Student: The target is a DUF4168 domain-containing protein from Planctomycetota: MRNNTQSNAMAWWIVAAMLCSVTIGCGRPQASSSENQQLIGSLRTAISARNAQWLEENAKVVEQRRKAGKMDEAEYEEFQAIITMAKEGRWEAAEREVIKFLKAQRPTPEQIERTSKHQR

The starting design is a 63-residue minibinder: SKIEEMYKEIMERAKSPELRKMFEDSAKQFKEYAKKLSPEEQEEHGEGFLSMQRLILEEEESQ

The two are predicted to dock like this:
Amino acid sequence: MRNNTQSNAMAWWIVAAMLCSVTIGCGRPQASSSENQQLIGSLRTAISARNAQWLEENAKVVEQRRKAGKMDEAEYEEFQAIITMAKEGRWEAAEREVIKFLKAQRPTPEQIERTSKHQR
Amino acid sequence: SKIEEMYKEIMERAKSPELRKMFEDSAKQFKEYAKKLSPEEQEEHGEGFLSMQRLILEEEESQ
């Protein structure tokens, strides 16, 4: 007779999993620097153009910045996942993902500081 | 334009002939791609394109 409770728990689990997926998607990593934020836009352009050479150059910059300690693990994994998708020829999926990554970026501390000063 | 100013600065900083050739070839490719774009898209993707080249330079210079 506990199966009915399990059914409702299964429904909550599915909703929770979807919410976690949406939250993970909405909680995409913040670029740790303005340079890394610009790299997202650079990657978006390479993918939108379907340009494999530009894609490879972006991949090199990502690796170089990771090795130099200029990119944390969360943003590196997001970049790597998108780049891998594009290298597999999944240009449209990669484009959607890089646009989501780009749109998740918050204003820089500089932009926030200017807005705070203006609200007087 | 701002994009032309950025490209000029990038080319002045590109010290190796290999790097300059890569940037010139990429600029030709971007010119062809831009023909498919609206003016707003040209500005957006022009900034993205030049960010790639500038970041390549920054990583080279930090080596």
């Amino acid at each position: 007779m506990r199966n009915n409770t399990q059914s409702n728990a299964m429904a909550w689990w599915i909703v929770a999993a979807m919410l976690c997926s949406v939250t993970i998607g909405c909680g995409r990593p913040q670029a740790s620097s303005s340079e890394n934020q610009q790299l997202i836009g650079s990657l978006r352009t390479a993918i939108s153009a379907r340009n494999a050479q530009w894609l490879e150059e972006n991949a090199k910059v990502v690796e170089q910045r990771r090795k130099a300690g200029k990119m944390d693990e969360a943003e590196y994994e997001e970049f790597q996942a998108i780049i891998t998708m594009a290298k597999e020829g999944r240009w449209e999926a990669a484009e959607r993902e890089v646009i989501k990554f780009l749109k998740a970026q918050r204003p820089t501390p500089e932009q926030i500081e200017r807005t705070s000063k203006h609200q007087r | 334009s701002k994009i032309e100013e950025m490209y000029k600065e990038i080319m002045e900083r590109a010290k190796s002939p290999e790097l300059r050739k890569m940037f010139e070839d990429s600029a030709k490719q971007f010119k062809e791609y831009a023909k498919k774009l609206s003016p707003e898209e040209q500005e957006e993707h022009g900034e993205g394109f030049l960010s790639m080249q500038r970041l390549i330079l920054e990583e080279e210079e930090s080596q």

Where do they meet?

Tutor: The binder's second and third helices lie against a mostly helical surface running from target Glu35 to Lys70. Binder Ser26, Gln29, Phe30, Phe49 and Met52 surround target Trp54. All structures and binding changes here are computed, with no measurement to confirm them.

Student: Is the binder worse than its parent, the best design so far, after Leu19Glu, His45Asp, Glu47Lys and Glu59Leu?

Tutor: No, predicted binding is about the same, so the parent stays. Asp45 gains a salt bridge to target Arg44. Leu59 packs against target Lys60, Val61 and Gln64 but gives up salt bridges to Arg65 and Lys70. These changes may cancel.

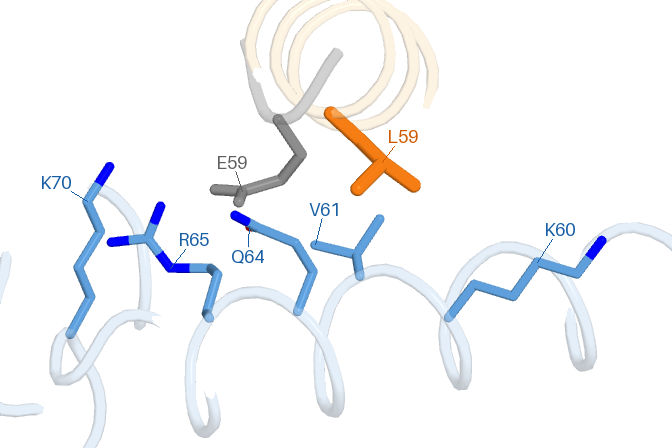
Glu59Leu near target Lys60, Val61, Gln64, Arg65 and Lys70, with the old side chain gray, the new one orange and target residues blue. Throughout, dashed lines are the polar contacts of just the one model drawn; the text follows the consensus of the predictions, so the two can differ.

Student: What is the net effect of Gln29Met, Phe30Asn, Tyr33Arg and Arg54Pro?

Tutor: A large predicted loss, with no reliable pose. The parent's Gln29 and Phe30 cover target Trp54, and its Tyr33 rests on target Ser48 and Ala49. Removing those rings could hurt, as could a proline inside a helix.

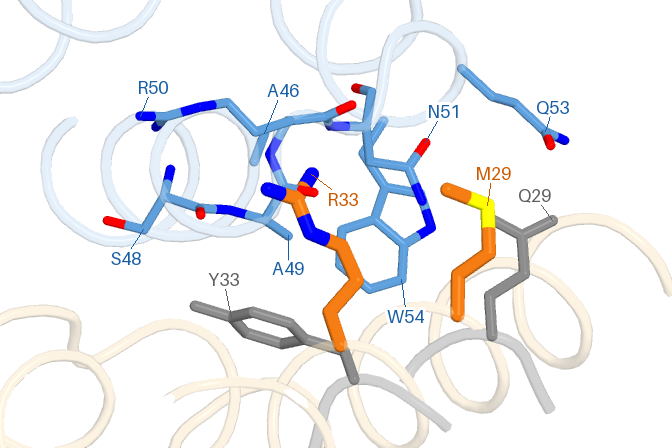
Gln29Met and Tyr33Arg laid onto the parent's pose, near target Ser48, Ala49, Asn51 and Trp54.

Student: Would His45Leu be preferred over the parent?

Tutor: Yes, it is predicted to bind better and becomes the parent. Histidine packs on target Arg44 and Thr45. Leucine keeps that packing and reaches Ser48 too, while binder Tyr33 gains a hydrogen bond to that serine's backbone. A nonpolar side chain seems to suit the arginine's carbon stem and the threonine's methyl group.

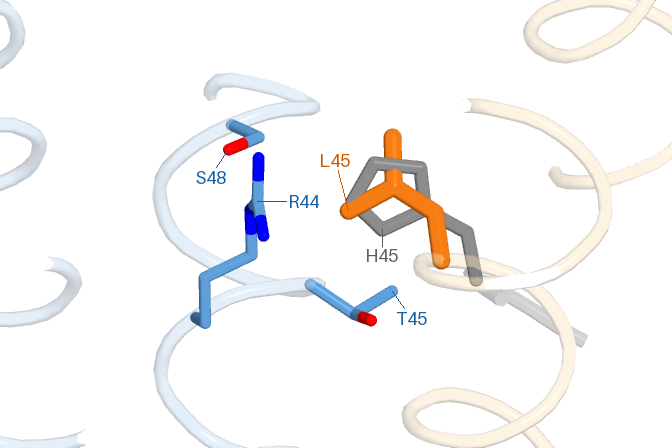
His45Leu beside target Arg44, Thr45 and Ser48.

Student: Are Met22Ser, Leu45Asn, Met52Phe and Glu58Asp bad news?

Tutor: Yes, predicted binding suffers greatly. Ser22 hardly reaches target Glu57, and Asn45 loses the packing on target Arg44 and Ser48. Phe52 finds new neighbors, including target Leu39 and Val61, but leaves Trp54. Any of these could contribute.

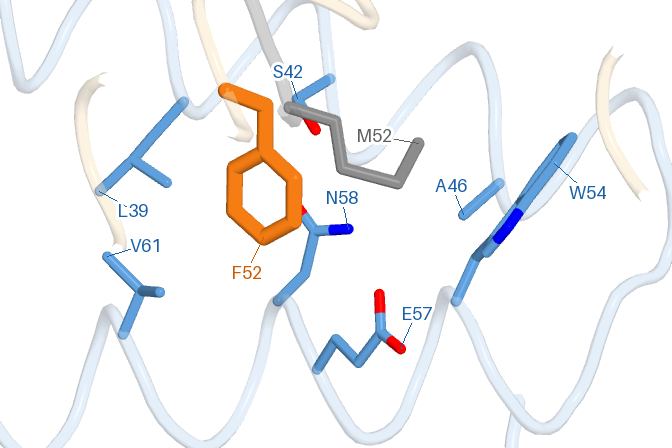
Met52Phe among target Leu39, Ser42, Trp54 and Val61.

Student: Does the mutant with Gln29Phe, Phe30Leu, Tyr33His and Ser51Asp lose affinity?

Tutor: Yes, predicted affinity falls sharply, and no pose is dependable. Phenylalanine cannot make Gln29's hydrogen bond to target Asn51, and histidine is smaller and more polar than the tyrosine over target Ala49, but the cause is unresolved.

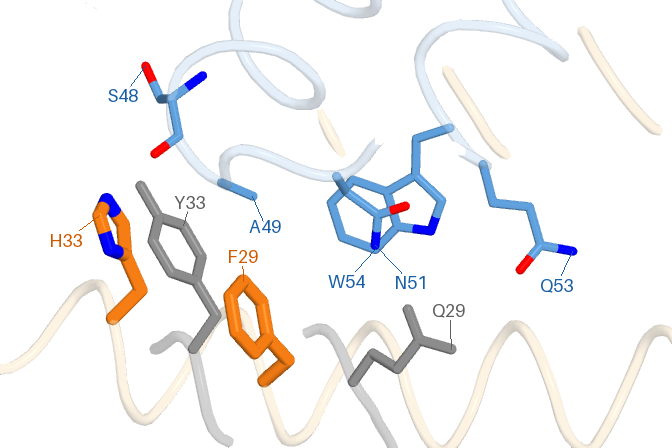
Tyr33His and Gln29Phe near target Ser48, Ala49, Asn51 and Trp54.

Student: What do Ser51Asn and Glu59Met do to affinity?

Tutor: They raise it in the prediction, and both carry forward. Binder Asn51 packs on target Gln38, as serine does. Met59 gives up a salt bridge to target Arg65 but lies along Lys60, Val61 and Gln64, and binder Ser62 gains a hydrogen bond to that glutamine. Methionine's flexible, nonpolar chain plausibly fits there, though the pair shares the credit.

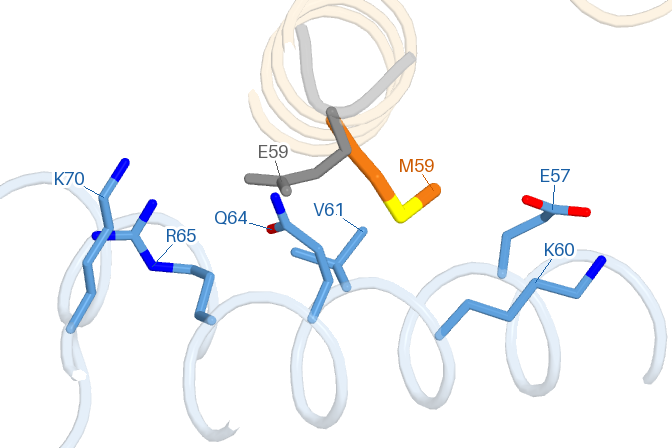
Glu59Met near target Lys60, Val61, Gln64 and Arg65.

Student: Is the binder worse after Met22Leu, Gln29Glu, Leu45Asp and Met59Gln?

Tutor: Yes, it is predicted to bind far worse. Asp45 forms a salt bridge with target Arg44 but loses leucine's broader packing, and Gln59 touches only target Gln64. Lost nonpolar contact may outweigh the new charge pairing.

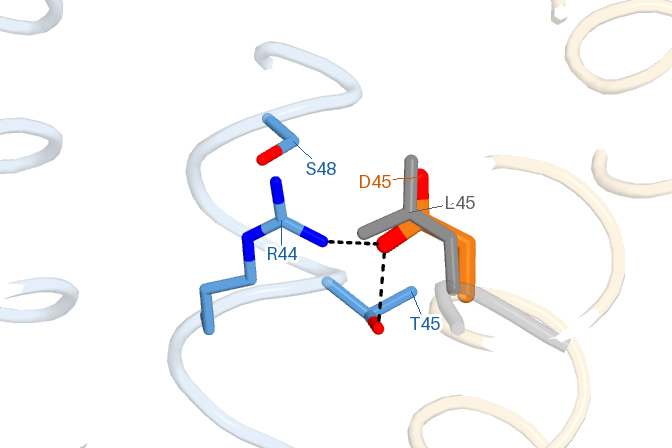
Leu45Asp beside target Arg44, Thr45 and Ser48.

Student: What is the net effect of Met6Glu, Met22Phe, Tyr33Phe and Gln53Leu?

Tutor: A predicted gain, making this mutant the parent. Where Met22 touches only target Glu57, Phe22 also covers target Gln53 and Trp54. Phe33 still rests on target Ser48 and Ala49, without tyrosine's hydrogen bond. Binder positions 6 and 53 make no lasting target contact. The wider packing may help, but no substitution is isolated.

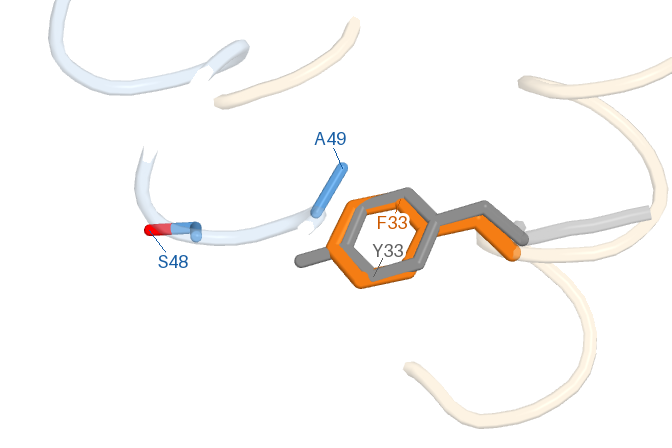
Tyr33Phe against target Ser48 and Ala49.

Student: Would Leu55Arg be preferred?

Tutor: No, predicted binding is about level, so the parent stays. Leucine packs on target Gln38 and Leu39. Arginine hydrogen-bonds to that glutamine and reaches target Glu35 and Val61, but nears the positive Arg65, perhaps offsetting the benefit.

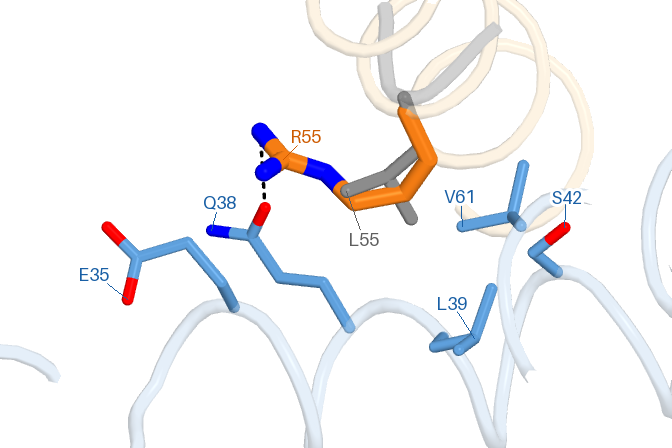
Leu55Arg among target Glu35, Gln38, Leu39 and Val61.

Student: Is Phe30Leu bad news?

Tutor: No, the prediction is neutral. Leucine loses phenylalanine's contact with target Thr45 but still covers Trp54, so a ring seems optional here. That suggests Phe30Leu alone does not explain the earlier loss in the mutant containing it.

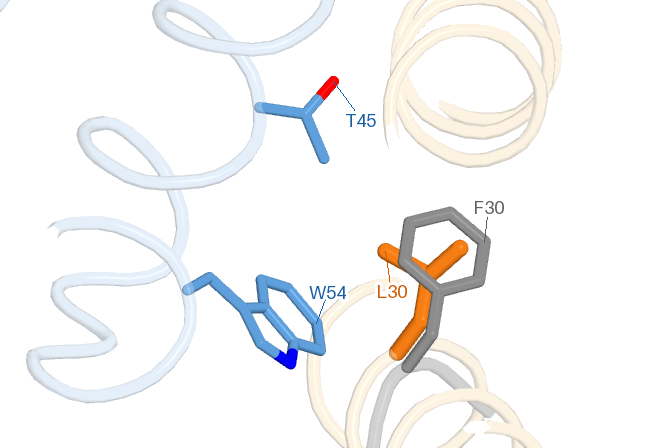
Phe30Leu beside target Thr45 and Trp54.

Student: Does Ser62Asn lose affinity?

Tutor: No, predicted affinity is preserved. Serine's hydrogen bond to target Gln64 gives way to a glancing contact, so that bond probably contributes little.

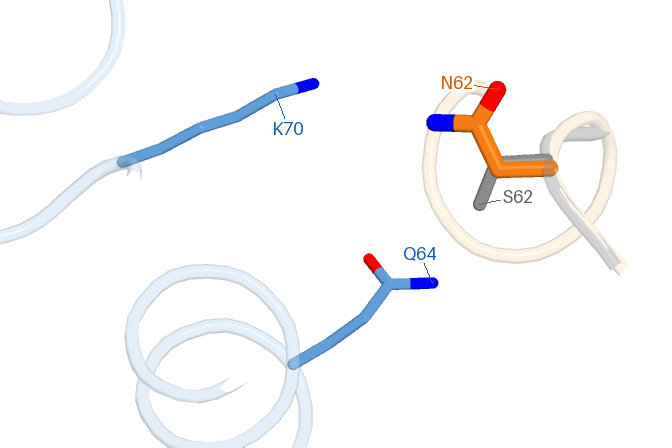
Ser62Asn near target Gln64 and Lys70.

Student: What do Phe22Leu, Gln29Leu, Leu45Phe and Ser62Thr do to affinity?

Tutor: They leave it about unchanged in the prediction. Phe45 covers target Arg44, Thr45 and Ser48, just as leucine does. Leu22 loses touch with target Trp54, while Leu29 stays on it without the hydrogen bond to target Asn51. Nonpolar replacements seem tolerated.

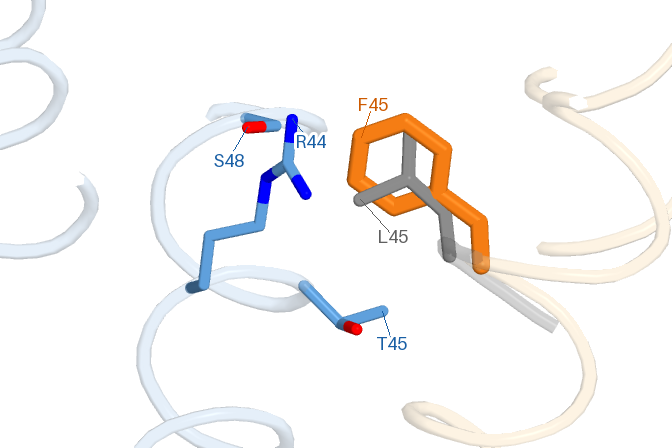
Leu45Phe against target Arg44, Thr45 and Ser48.

Student: Is the binder worse after Phe30His, Met52Lys, Ser62Tyr and Gln63Leu?

Tutor: Yes, it is predicted to bind much worse, and the pose shifts. His30 and Lys52 both lose contact with target Trp54, as does the hydrogen bond from binder Ser26. Putting polar and charged groups beside that ring is a likely cause, although Tyr62 and Leu63 also lose target Gln64.

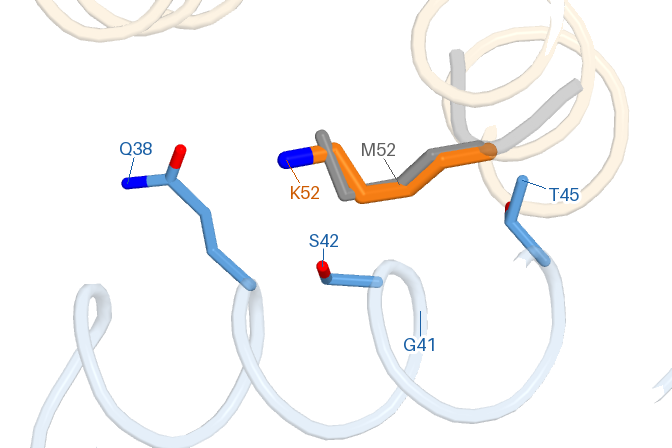
Met52Lys, with the old binder laid onto the new pose, near target Gly41, Ser42 and Thr45.

Student: What is the net effect of Phe30Tyr, Glu44Leu, Arg54Ala and Glu58Asn?

Tutor: Essentially none is predicted. Tyr30 keeps phenylalanine's packing on target Thr45 and Trp54. The other replaced side chains only graze the target, which may explain why removing their charges matters little.

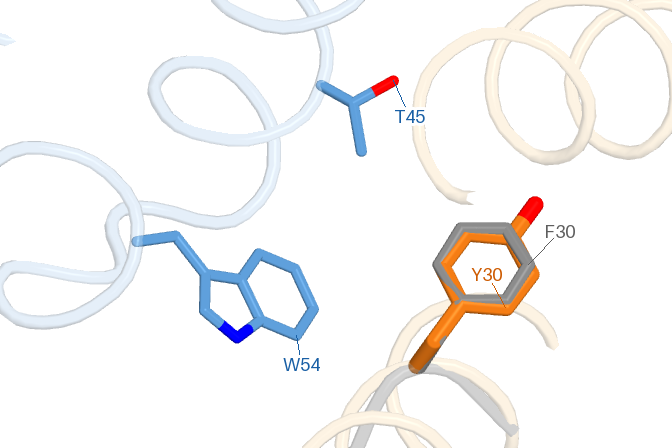
Phe30Tyr beside target Thr45 and Trp54.

Student: Would a mutant with Phe22Met, Phe33Tyr, Leu45Met and Arg54Leu be preferred?

Tutor: No, neither it nor the parent is predicted to bind better. Met45 holds target Arg44 and Thr45 but not Ser48. Met22 retreats to target Glu57, and Tyr33 packs as phenylalanine does. Undoing those earlier substitutions at no evident cost cautions against crediting either too much.

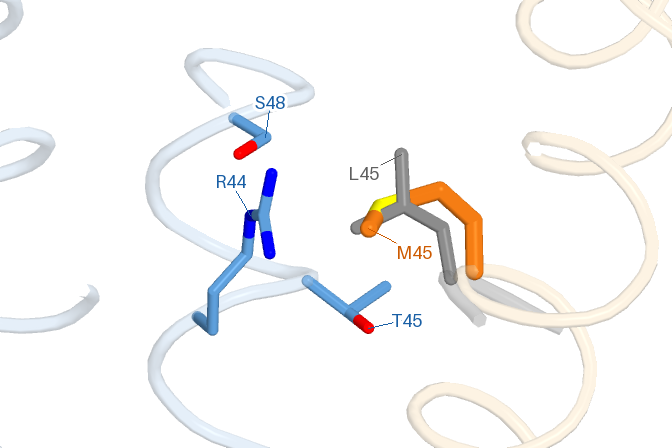
Leu45Met beside target Arg44, Thr45 and Ser48.

Student: Are Phe22Met, Phe33Tyr, Asn51Ser and Leu55Phe bad news?

Tutor: No, predicted binding holds steady. Phe55 adds target Glu35, Val61 and Arg65 to leucine's contacts, and Tyr33 regains its hydrogen bond to target Ser48. Met22 and Ser51 now only brush the target, so gains and losses may balance.

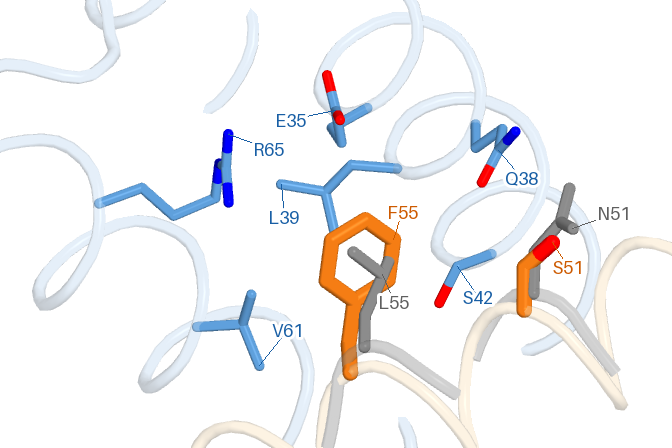
Leu55Phe and Asn51Ser near target Glu35, Gln38, Leu39, Val61 and Arg65.

Student: Does Met59Tyr lose affinity?

Tutor: No, modelled affinity is about the same, so the parent stays. Tyrosine covers target Lys60, Val61 and Gln64 as methionine does, though a backbone hydrogen bond to Gln64 goes. This patch apparently accepts either shape.

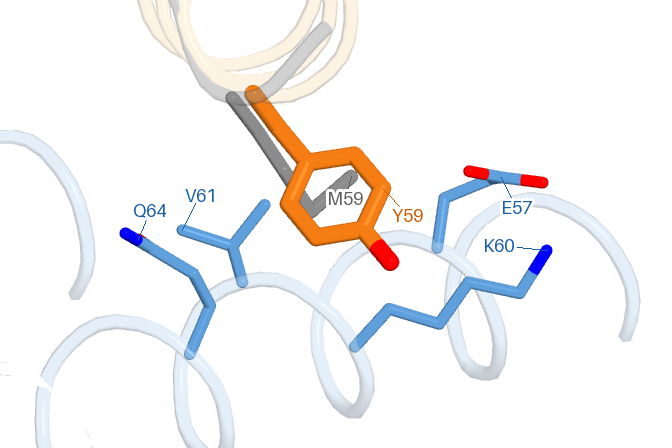
Met59Tyr near target Lys60, Val61 and Gln64.

Student: Which design is best overall?

Tutor: The one carrying Met6Glu, Met22Phe, Tyr33Phe, His45Leu, Ser51Asn, Gln53Leu and Glu59Met. It has a confidently modelled interface and is predicted to bind far better than the start. Its sequence is: SKIEEEYKEIMERAKSPELRKFFEDSAKQFKEFAKKLSPEEQEELGEGFLNMLRLILEMEESQ

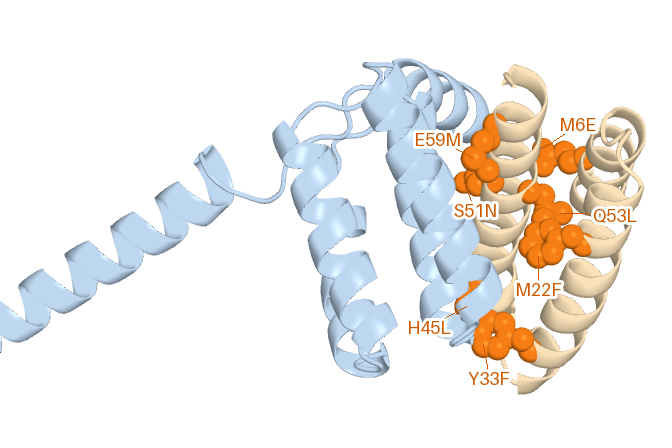
The final complex, with the target pale blue, the binder pale orange and side chains that differ from the start as orange spheres.

Student: So what does this target want from a binder?

Tutor: The predictions favor nonpolar cover around target Trp54: phenylalanine, leucine or tyrosine at binder position 30, and methionine at 52. Binder Ser26 and Phe49 also contact that ring but are never varied. Position 22 accepts phenylalanine, leucine or methionine, and phenylalanine or tyrosine at 33 suits target Ser48 and Ala49.

At binder position 45, leucine is the one substitution predicted to help on its own, and phenylalanine or methionine appears tolerated. Methionine or tyrosine at 59 suits target Lys60, Val61 and Gln64, while positions 55 and 62 allow more variety.

The predictions disfavor mutants that replace this packing with polar or charged side chains, particularly at binder positions 30, 45 and 52, even when a salt bridge forms. Those losses all involve several substitutions at once, so the pattern is firmer than the blame on any one residue.